Target: a Rha family transcriptional regulator from Enterobacterales, possibly one domain of it.
Target sequence: MQSTTKSLLDDQLVDMKFIVNYSGMTDKWFYKLMKLNRFPKGIKLGSNRRWFKSEVEAWFQERVDESPK
Starting nanobody, the first reference: QVQLQQSGGGLVQAGGSLRLSCAASGRTDGGFMMGWFRQAPGKEREFVGGIIWGPGLTTYADSVRGRFTISRDDAKATVYLQMNSLKPEDTAVYYCATDTEFGRLRVLEDYDIWGQGTQVTVSS

In silico complex, binder last:
């Protein structure tokens, strides 16, 4: 048996500061994309917002991999 | 407004190498991506390769994978396209491009700002 299962123990929660540092873009840029449904909304934890690191990385990879239509 | 200035190009024998440069100027916002496209006579403009600036993620069209390499110089706001093992089929006008907001690296329609183009000619 060999299977790949993603769980919370295999992933990290990151904040907007991480995303800004990783991308080189601004927080305002990402909030705009969220309003347009073009960036993941993440998880609200009270007044804070977090994303799974894997979903952020996957979003960037989609920008790289997505073929023209 | 952002402007892209291209340099490099020229005539080379098959099997040779060239390096193209694309320098951005007038940028007051961070860039998200830079792409390279090419257009041969009588053909549509096609994706060659591109880079997402922040993480340095690159991708390439299948026809050039393993032969072309994209790199960058952040201090000069410049992207390079190193073209090795050139074939006559690589003959085209090469364009760099970038976006003003966000986009998909491989999608021509997502690029708003284009360089002037540079001719690459590969003789057999």
């Amino acid at each position: 048996m060999q299977s790949t299962t993603k769980s919370l123990l295999d992933d990290q929660l990151v904040d907007m500061k991480f995303i800004v540092n990783y991308s080189g873009m601004t927080d305002k840029w990402f909030y705009k994309l969220m309003k347009l449904n073009r960036f993941p909304k993440g998880i609200k934890l009270g007044s804070n917002r977090r994303w799974f690191k894997s979903e952020v990385e996957a979003w960037f990879q989609e920008r790289v991999d997505e073929s023209p239509k | 407004q952002v402007q892209l200035q291209q340099s490099g190009g020229g005539l080379v024998q098959a099997g040779g190498s060239l390096r193209l440069s694309c320098a951005a100027s007038g940028r007051t916002d961070g860039g998200f991506m830079m792409g390279w496209f090419r257009q041969a006579p009588g053909k549509e403009r096609e994706f060659v390769g591109g880079i997402i600036w922040g993480p340095g993620l690159t991708t390439y069209a299948d026809s050039v994978r393993g032969r072309f390499t994209i790199s960058r110089d952040d201090a000069k706001a410049t992207v390079y396209l190193q073209m090795n093992s050139l074939k006559p089929e690589d003959t085209a006008v090469y364009y760099c491009a970038t976006d003003t907001e966000f986009g998909r690296l491989r999608v021509l329609e997502d690029y708003d700002i284009w360089g002037q183009g540079t001719q690459v000619t590969v003789s057999s």
Nothing here is measured in a laboratory: the structures are computed, and each effect is called from how a structure prediction model scores the interface. Numbering runs sequentially along each chain.

Problem: The first mutant combines F32E in CDR1, T58I in CDR2 and F102M in CDR3. In the reference, the binder's F32 lies against the target's M25, W29, W59, F60 and R63, and F102 against W29, L33 and R38; T58 has no steady contact. What happens to binding?
Solution: Predicted affinity falls, and the reference stays. The mutant's interface is not placed confidently, so its contacts can't be read. A charged E32 probably suits the target's largely apolar, aromatic patch poorly, but the three substitutions are not separated.

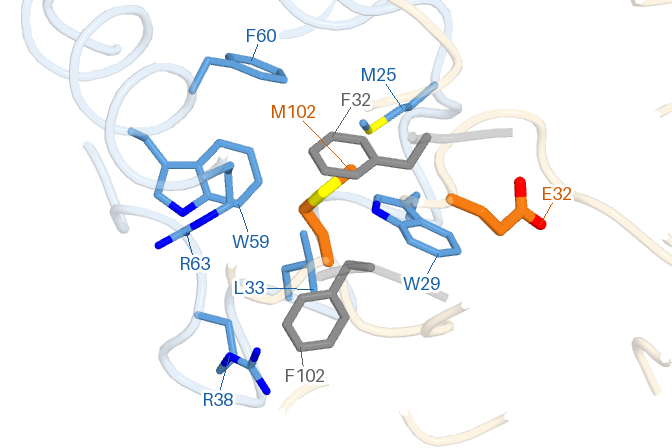
Close-up of F102M and F32E, old side chains gray and new ones orange, with the target's M25, W29, L33, R38, W59, F60 and R63 in blue. Throughout, dashed lines are the polar contacts of just the one model drawn; the text counts only contacts that most of the models share.

Problem: Four CDR2 substitutions come together: I52Y + G54V + P55Y + L57P. The binder's I52 touches the target's F60, P55 touches Y22, L57 touches F60 and V64, and G54 only skims Y22 and S23. Does this loop tolerate the rewrite?
Solution: The mutant underperforms in silico and is dropped. Its pose is uncertain. One likely factor is size, since three of the four new side chains are bulkier than the old ones, though no single substitution can be blamed.

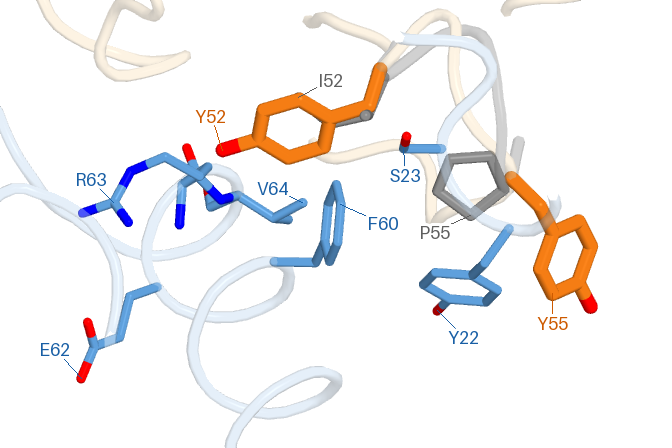
Close-up of I52Y and P55Y, laid onto the earlier design's pose, with the target's Y22, S23, F60, E62, R63 and V64.

Problem: Now P55H + F102V + R104E, one substitution in CDR2 and two in CDR3. P55 rests on the target's Y22, F102 on W29, L33 and R38, while R104 comes only loosely near R63. What does reversing the charge at 104 bring, in this company?
Solution: Predicted binding is weaker, so the reference is unchanged. An acidic E104 near the target's basic R63 sounds attractive, yet the set still loses. With no dependable pose, the contacts don't say why.

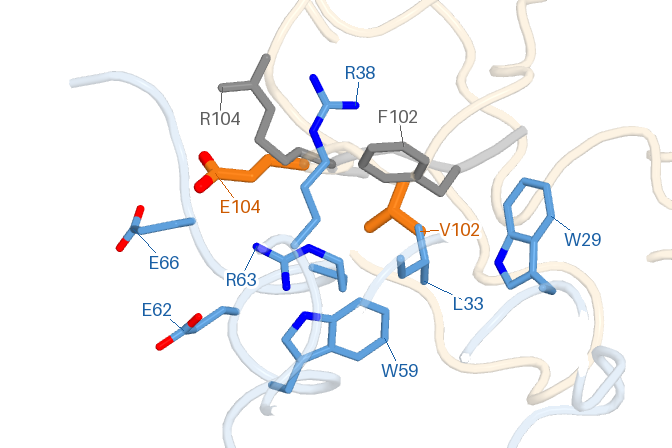
Close-up of F102V and R104E, with the target's W29, L33, R38, W59, E62, R63 and E66.

Problem: Take F32L alone. The aromatic F32 of CDR1 touches the target's M25, W29, W59, F60 and R63. Can a smaller aliphatic side chain stand in?
Solution: The substitution is computed to be neutral, about level with the reference, which is kept. L32 holds on to M25 only. The lost contacts would suggest a penalty, so they don't explain the result.

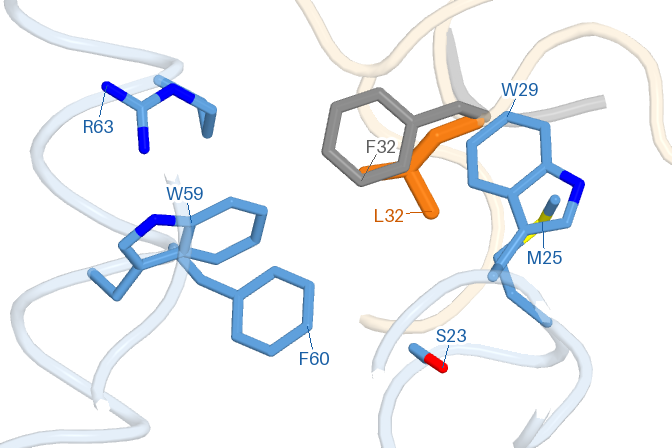
Close-up of F32L, with the target's S23, M25, W29, W59, F60 and R63.

Problem: The next mutant is G31I + I52F + P55T. G31, in CDR1, just grazes the target's M25; in CDR2, I52 meets F60 and P55 meets Y22. How do these three fare together?
Solution: They are computed to be unfavorable, and none is carried forward. The new contacts can't be trusted. Swapping apolar P55 for the more polar T may weaken the match to Y22's ring, but that is one candidate among three.

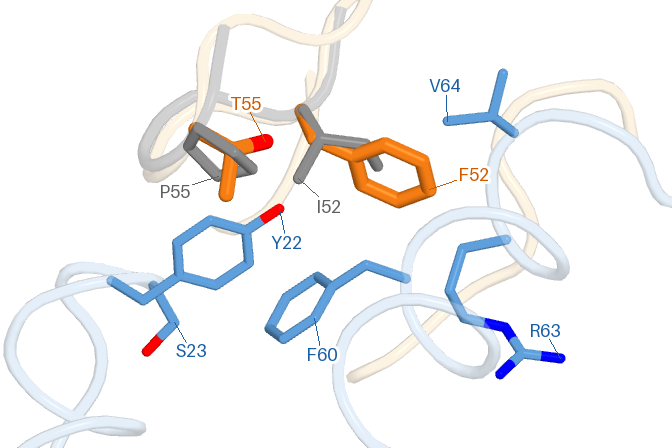
Close-up of P55T and I52F, laid onto the earlier design's pose, with the target's Y22, S23, F60, R63 and V64.

Problem: L57Y stands alone in CDR2. L57 sits against the target's F60 and V64, both apolar. Would a tyrosine do the job?
Solution: No: predicted affinity falls, and L57 remains. The modelled pose is unsure, but here the effect belongs to one substitution. Tyrosine is larger and carries a polar hydroxyl, which probably fits this apolar spot less well than compact leucine.

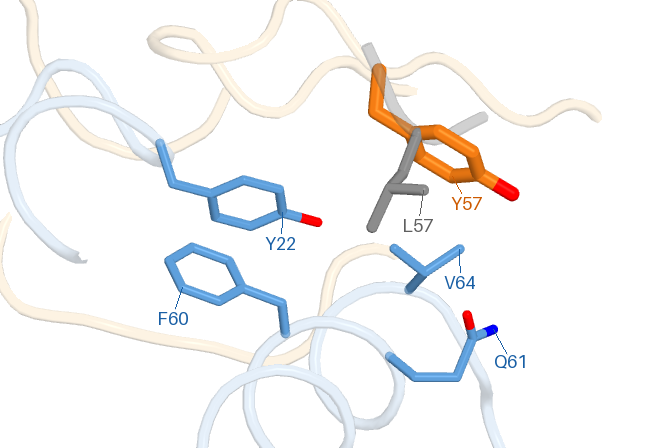
Close-up of L57Y, with the target's Y22, F60, Q61 and V64.

Problem: F102G strips a whole aromatic side chain from CDR3. F102 covers the target's W29, L33 and R38. What does the interface do without it?
Solution: The mutant outperforms the reference in silico and becomes the new reference. G102 now makes a backbone H-bond to the target's R63. Nearby, T100 gains a backbone H-bond to W29, E101 a salt bridge with R38, and R104 contact with R63, while L57 loses F60. Removing the bulk probably lets CDR3 settle closer, trading side-chain contact for polar bonds.

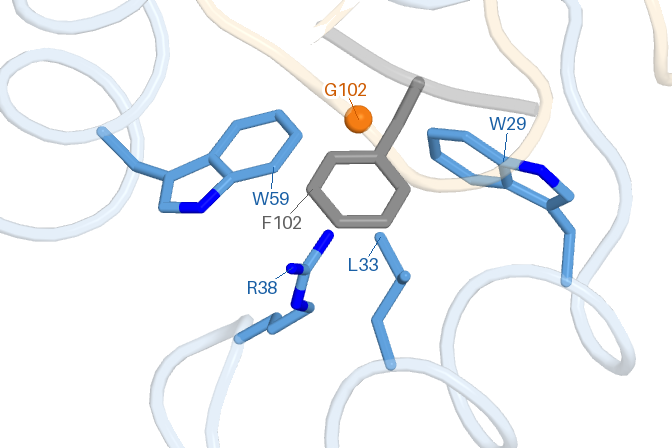
Close-up of F102G, with the target's W29, L33, R38 and W59.

Problem: On the G102 reference, try G30S + I52F + P55I + R104G. G30 has no steady contact. I52 touches the target's F60 and R63, P55 touches Y22, and R104 touches R63. What becomes of binding?
Solution: Predicted binding is far weaker, and the reference holds. The interface is no longer placed with confidence. R104G removes a side chain that reached R63, a plausible part of the loss, but the four substitutions can't be told apart.

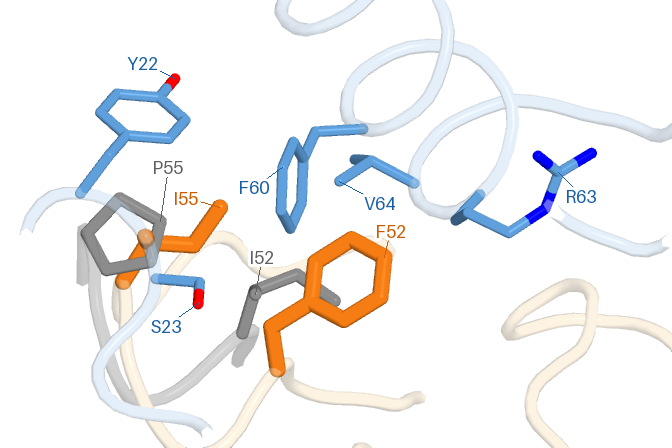
Close-up of I52F and P55I, with the target's Y22, S23, F60, R63 and V64.

Problem: Return to CDR1 with F32W. F32 still touches the target's M25, W29, W59, F60 and R63. Does a larger aromatic improve on it?
Solution: It underperforms in silico, so F32 stays. W32 keeps all five contacts, but CDR2 pays: I52 loses R63, and both L57 and T59 lose V64. The extra size probably nudges that neighboring loop away.

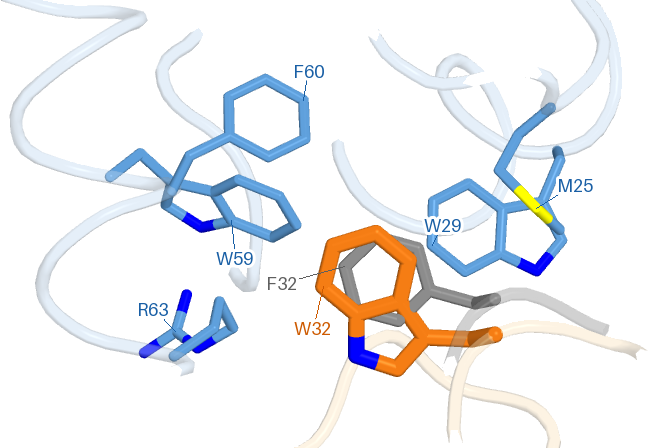
Close-up of F32W, with the target's M25, W29, W59, F60 and R63.

Problem: Consider G31R + I52F + G54N. G31 skims the target's M25, I52 touches F60 and R63, and G54 comes loosely near Y22, S23 and G24. What do two larger, polar side chains and a phenylalanine do here?
Solution: Predicted affinity falls a long way, and the reference is kept. No reliable pose emerges. All three side chains are bulkier than those they replace, which may crowd the contact, but the shares of blame are unknown.

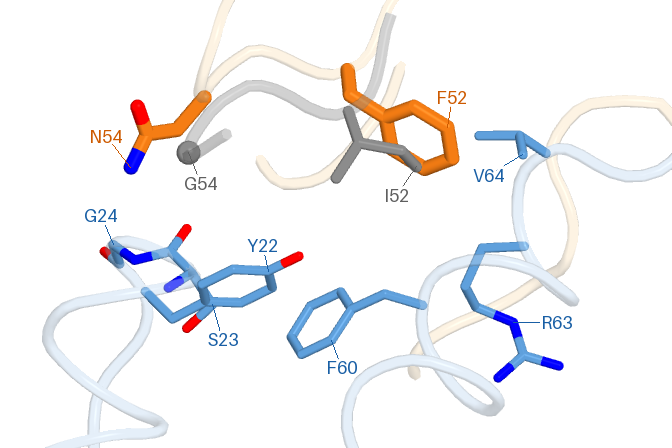
Close-up of I52F and G54N, with the target's Y22, S23, G24, F60, R63 and V64.

Problem: R104D, alone, places an acid in CDR3 where R104 touches the target's R63, a like charge. Does the opposite charge help?
Solution: The substitution is computed to be unfavorable, and R104 stays. D104 does form a salt bridge with R63, and L57 regains F60 while losing V64. But T100's backbone H-bond to W29 and G102's to R63 disappear. The new charge pair probably doesn't repay those losses.

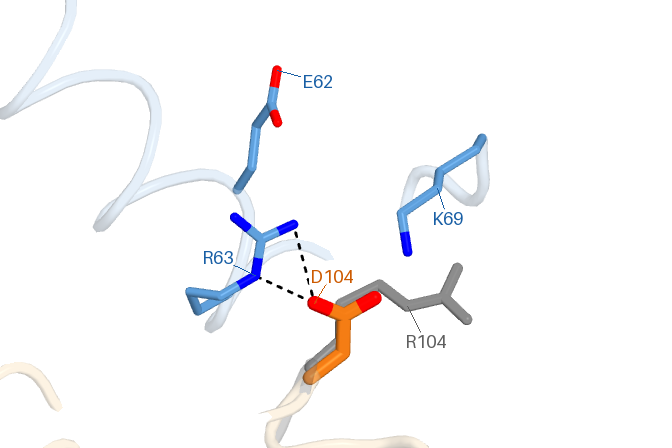
Close-up of R104D, with the target's E62, R63 and K69.

Problem: Four substitutions span the three CDRs: D29V + T59R + E101S + L105Y. D29 has no steady contact and T59 touches the target's V64. E101 makes a salt bridge and a backbone H-bond to R38, and L105 pairs backbone to backbone with R63 while resting on V64. What follows?
Solution: Predicted binding is much weaker, and nothing is carried forward. The pose is unclear. E101S removes the negative charge facing basic R38, a likely contributor, though the set doesn't isolate it.

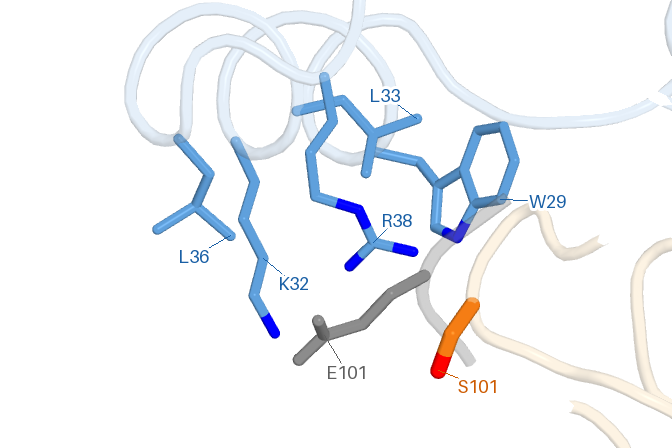
Close-up of E101S, with the target's W29, K32, L33, L36 and R38.

Problem: Next comes G31I + W53R + R104L. G31 grazes the target's M25, the CDR2 residue W53 has no steady contact, and R104 lies on R63. How does this mix compare?
Solution: It outperforms by a wide margin in silico, and all three substitutions enter the new reference. R53's side chain makes an H-bond to the backbone of the target's G24. L104 stays on R63 without R104's like charge, a plausible gain. E101 switches its salt bridge from R38 to K32, L57 regains F60, and G102 loses its H-bond to R63. I31 still only grazes M25. The credit stays shared.

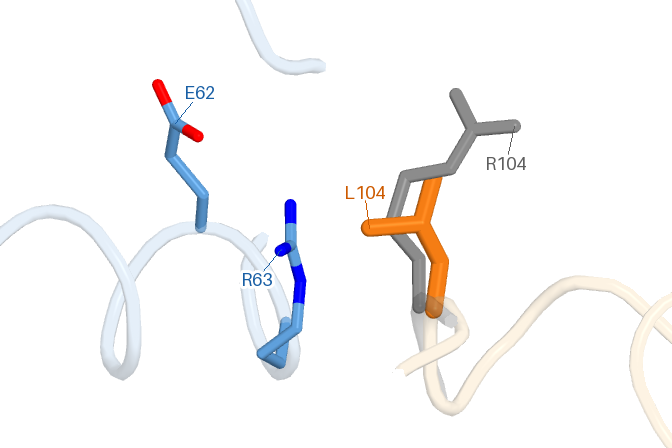
Close-up of R104L, with the target's E62 and R63.

Problem: D29N removes a negative charge from CDR1. D29 lies loosely near the target's G24 and M25. Does the charge matter?
Solution: Predicted affinity is essentially unchanged, and D29 is retained. N29 stays just as loosely placed, while L104 picks up E62. With neither side chain firmly engaged, the charge probably counts for little.

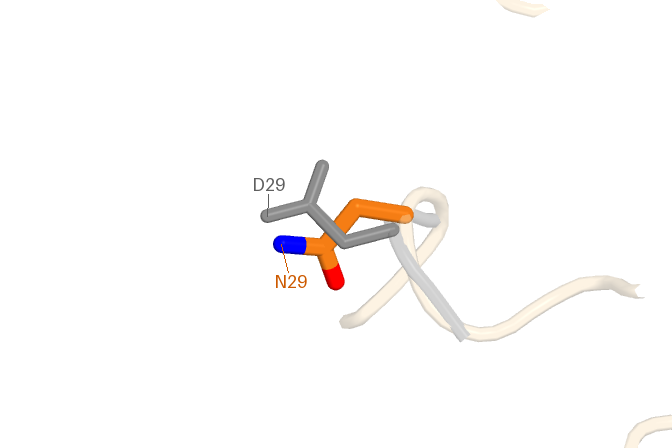
Close-up of D29N, with no target residue close enough to be drawn.

Problem: G54F gives CDR2 a large aromatic where G54 only skims the target's Y22 and S23. Does filling the space pay?
Solution: The mutant is computed to be strongly unfavorable, and G54 stays. F54 does lie on S23 and G24; R65 and R106 gain salt bridges with E66, and G102 regains its H-bond to R63. Only P55's contact with F60 is lost. This tally doesn't explain the fall; strain from the added bulk is one possibility.

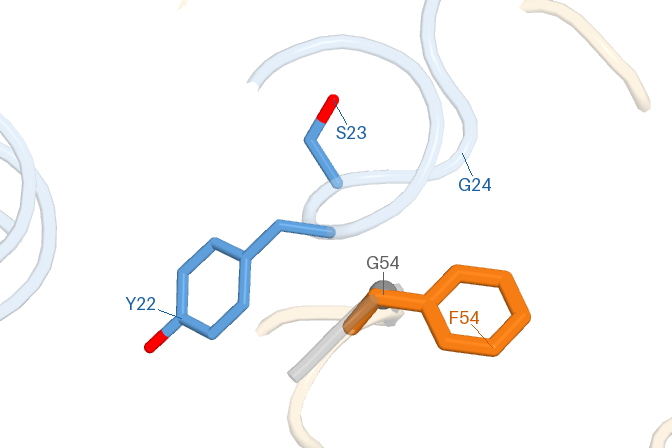
Close-up of G54F, with the target's Y22, S23 and G24.

Problem: G102H puts a ring back into CDR3. G102 is only loosely near the target's W29, R38, W59 and R63. Is a side chain welcome there now?
Solution: Predicted binding is weaker, so G102 remains. H102 touches W29, L33, R38 and W59, but E101 loses both its salt bridge with K32 and its backbone H-bond to R38. L104 gains E66 as R106 loses it. The added side chain probably disturbs E101's better-suited polar bonds.

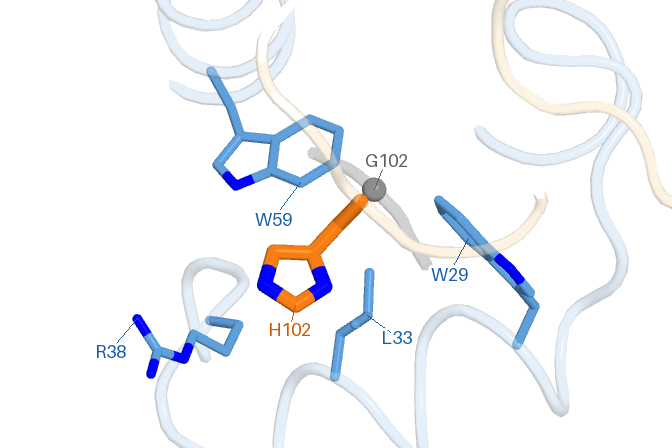
Close-up of G102H, with the target's W29, L33, R38 and W59.

Problem: Try G30S + M34V + L105M + L108R. G30 skims the target's M25, M34 and L108 have no steady contact, and L105 pairs its backbone with R63 and rests on V64. What changes?
Solution: Predicted affinity rises, and all four substitutions join the reference. Yet the contacts at these positions look the same: M105 keeps both R63 and V64, S30 still skims M25, and V34 and R108 remain without steady contact. The contacts therefore don't explain the gain or show which substitution brings it.

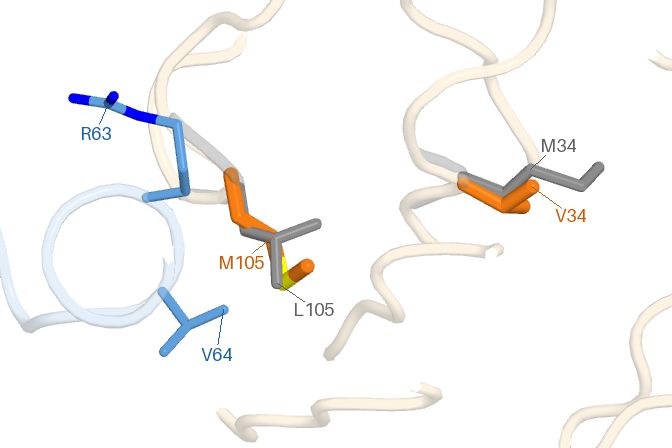
Close-up of L105M and M34V, with the target's R63 and V64.

Problem: Finally in view are F32I + L57F + E101I. F32 touches the target's M25, W29, W59, F60 and R63; L57 is loosely near Y22, F60 and V64; E101 bonds to K32 and, through its backbone, R38. Can greasier or reshaped side chains replace them?
Solution: The mutant falls far behind the reference in silico and is rejected. I32 keeps only M25 and W29, F57 touches Q61 and V64, and I101 merely skims W29, L33 and R38. New contacts from R53 and G54 don't compensate. Losing E101's charge beside basic K32 is a likely cost, though not an isolated one.

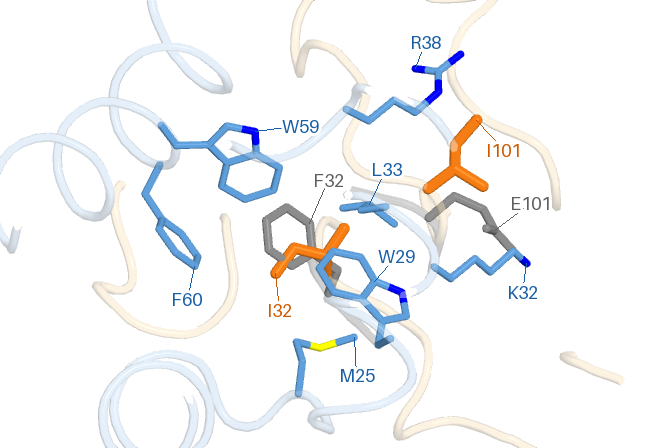
Close-up of F32I and E101I, with the target's M25, W29, K32, L33, R38, W59 and F60.

The best design overall is therefore the start plus G30S + G31I + M34V + W53R + F102G + R104L + L105M + L108R, and its predicted binding is far stronger than the start's.
Final sequence: QVQLQQSGGGLVQAGGSLRLSCAASGRTDSIFMVGWFRQAPGKEREFVGGIIRGPGLTTYADSVRGRFTISRDDAKATVYLQMNSLKPEDTAVYYCATDTEGGLMRVREDYDIWGQGTQVTVSS

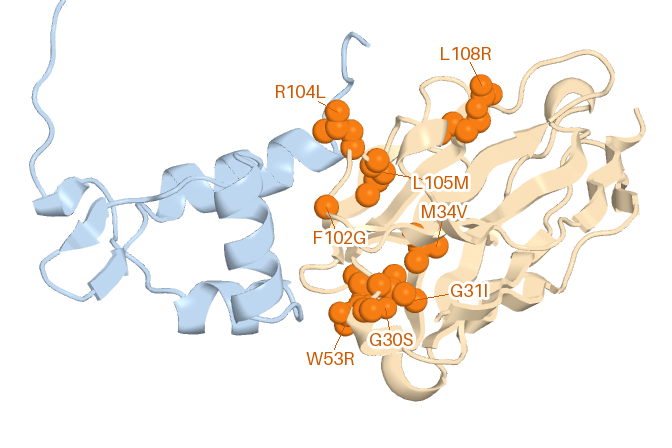
The whole final complex, target pale blue and binder pale orange, with the side chains that differ from the start as orange spheres.

What, then, does this target want from a binder? The predictions favor a fitted apolar surface edged with well-placed polar bonds. At 32, phenylalanine covers the target's M25, W29, W59 and F60; leucine is predicted to match it in the starting design, while tryptophan is too much. In CDR2, the predictions favor keeping I52, P55 and compact L57 against Y22, F60 and V64. Only L57Y is tested alone there; the replacements at 52 and 55 all fail in company. G54 is best left small, and R53 offers a useful bond to G24's backbone.

In CDR3, glycine at 102 is favored over phenylalanine and, later, histidine. An acid at 101 suits the target's basic K32 and R38, although its replacements fail only within sets. At 104, leucine arrives in a winning set, whereas aspartate alone loses despite its salt bridge with R63. At 105, leucine or methionine can rest on V64 while the backbone pairs with R63.

The things to avoid are bulk at 54 and 102, and a new contact bought by giving up established ones. One blemish remains untested: the binder's D62 lies near the target's E66, a like charge.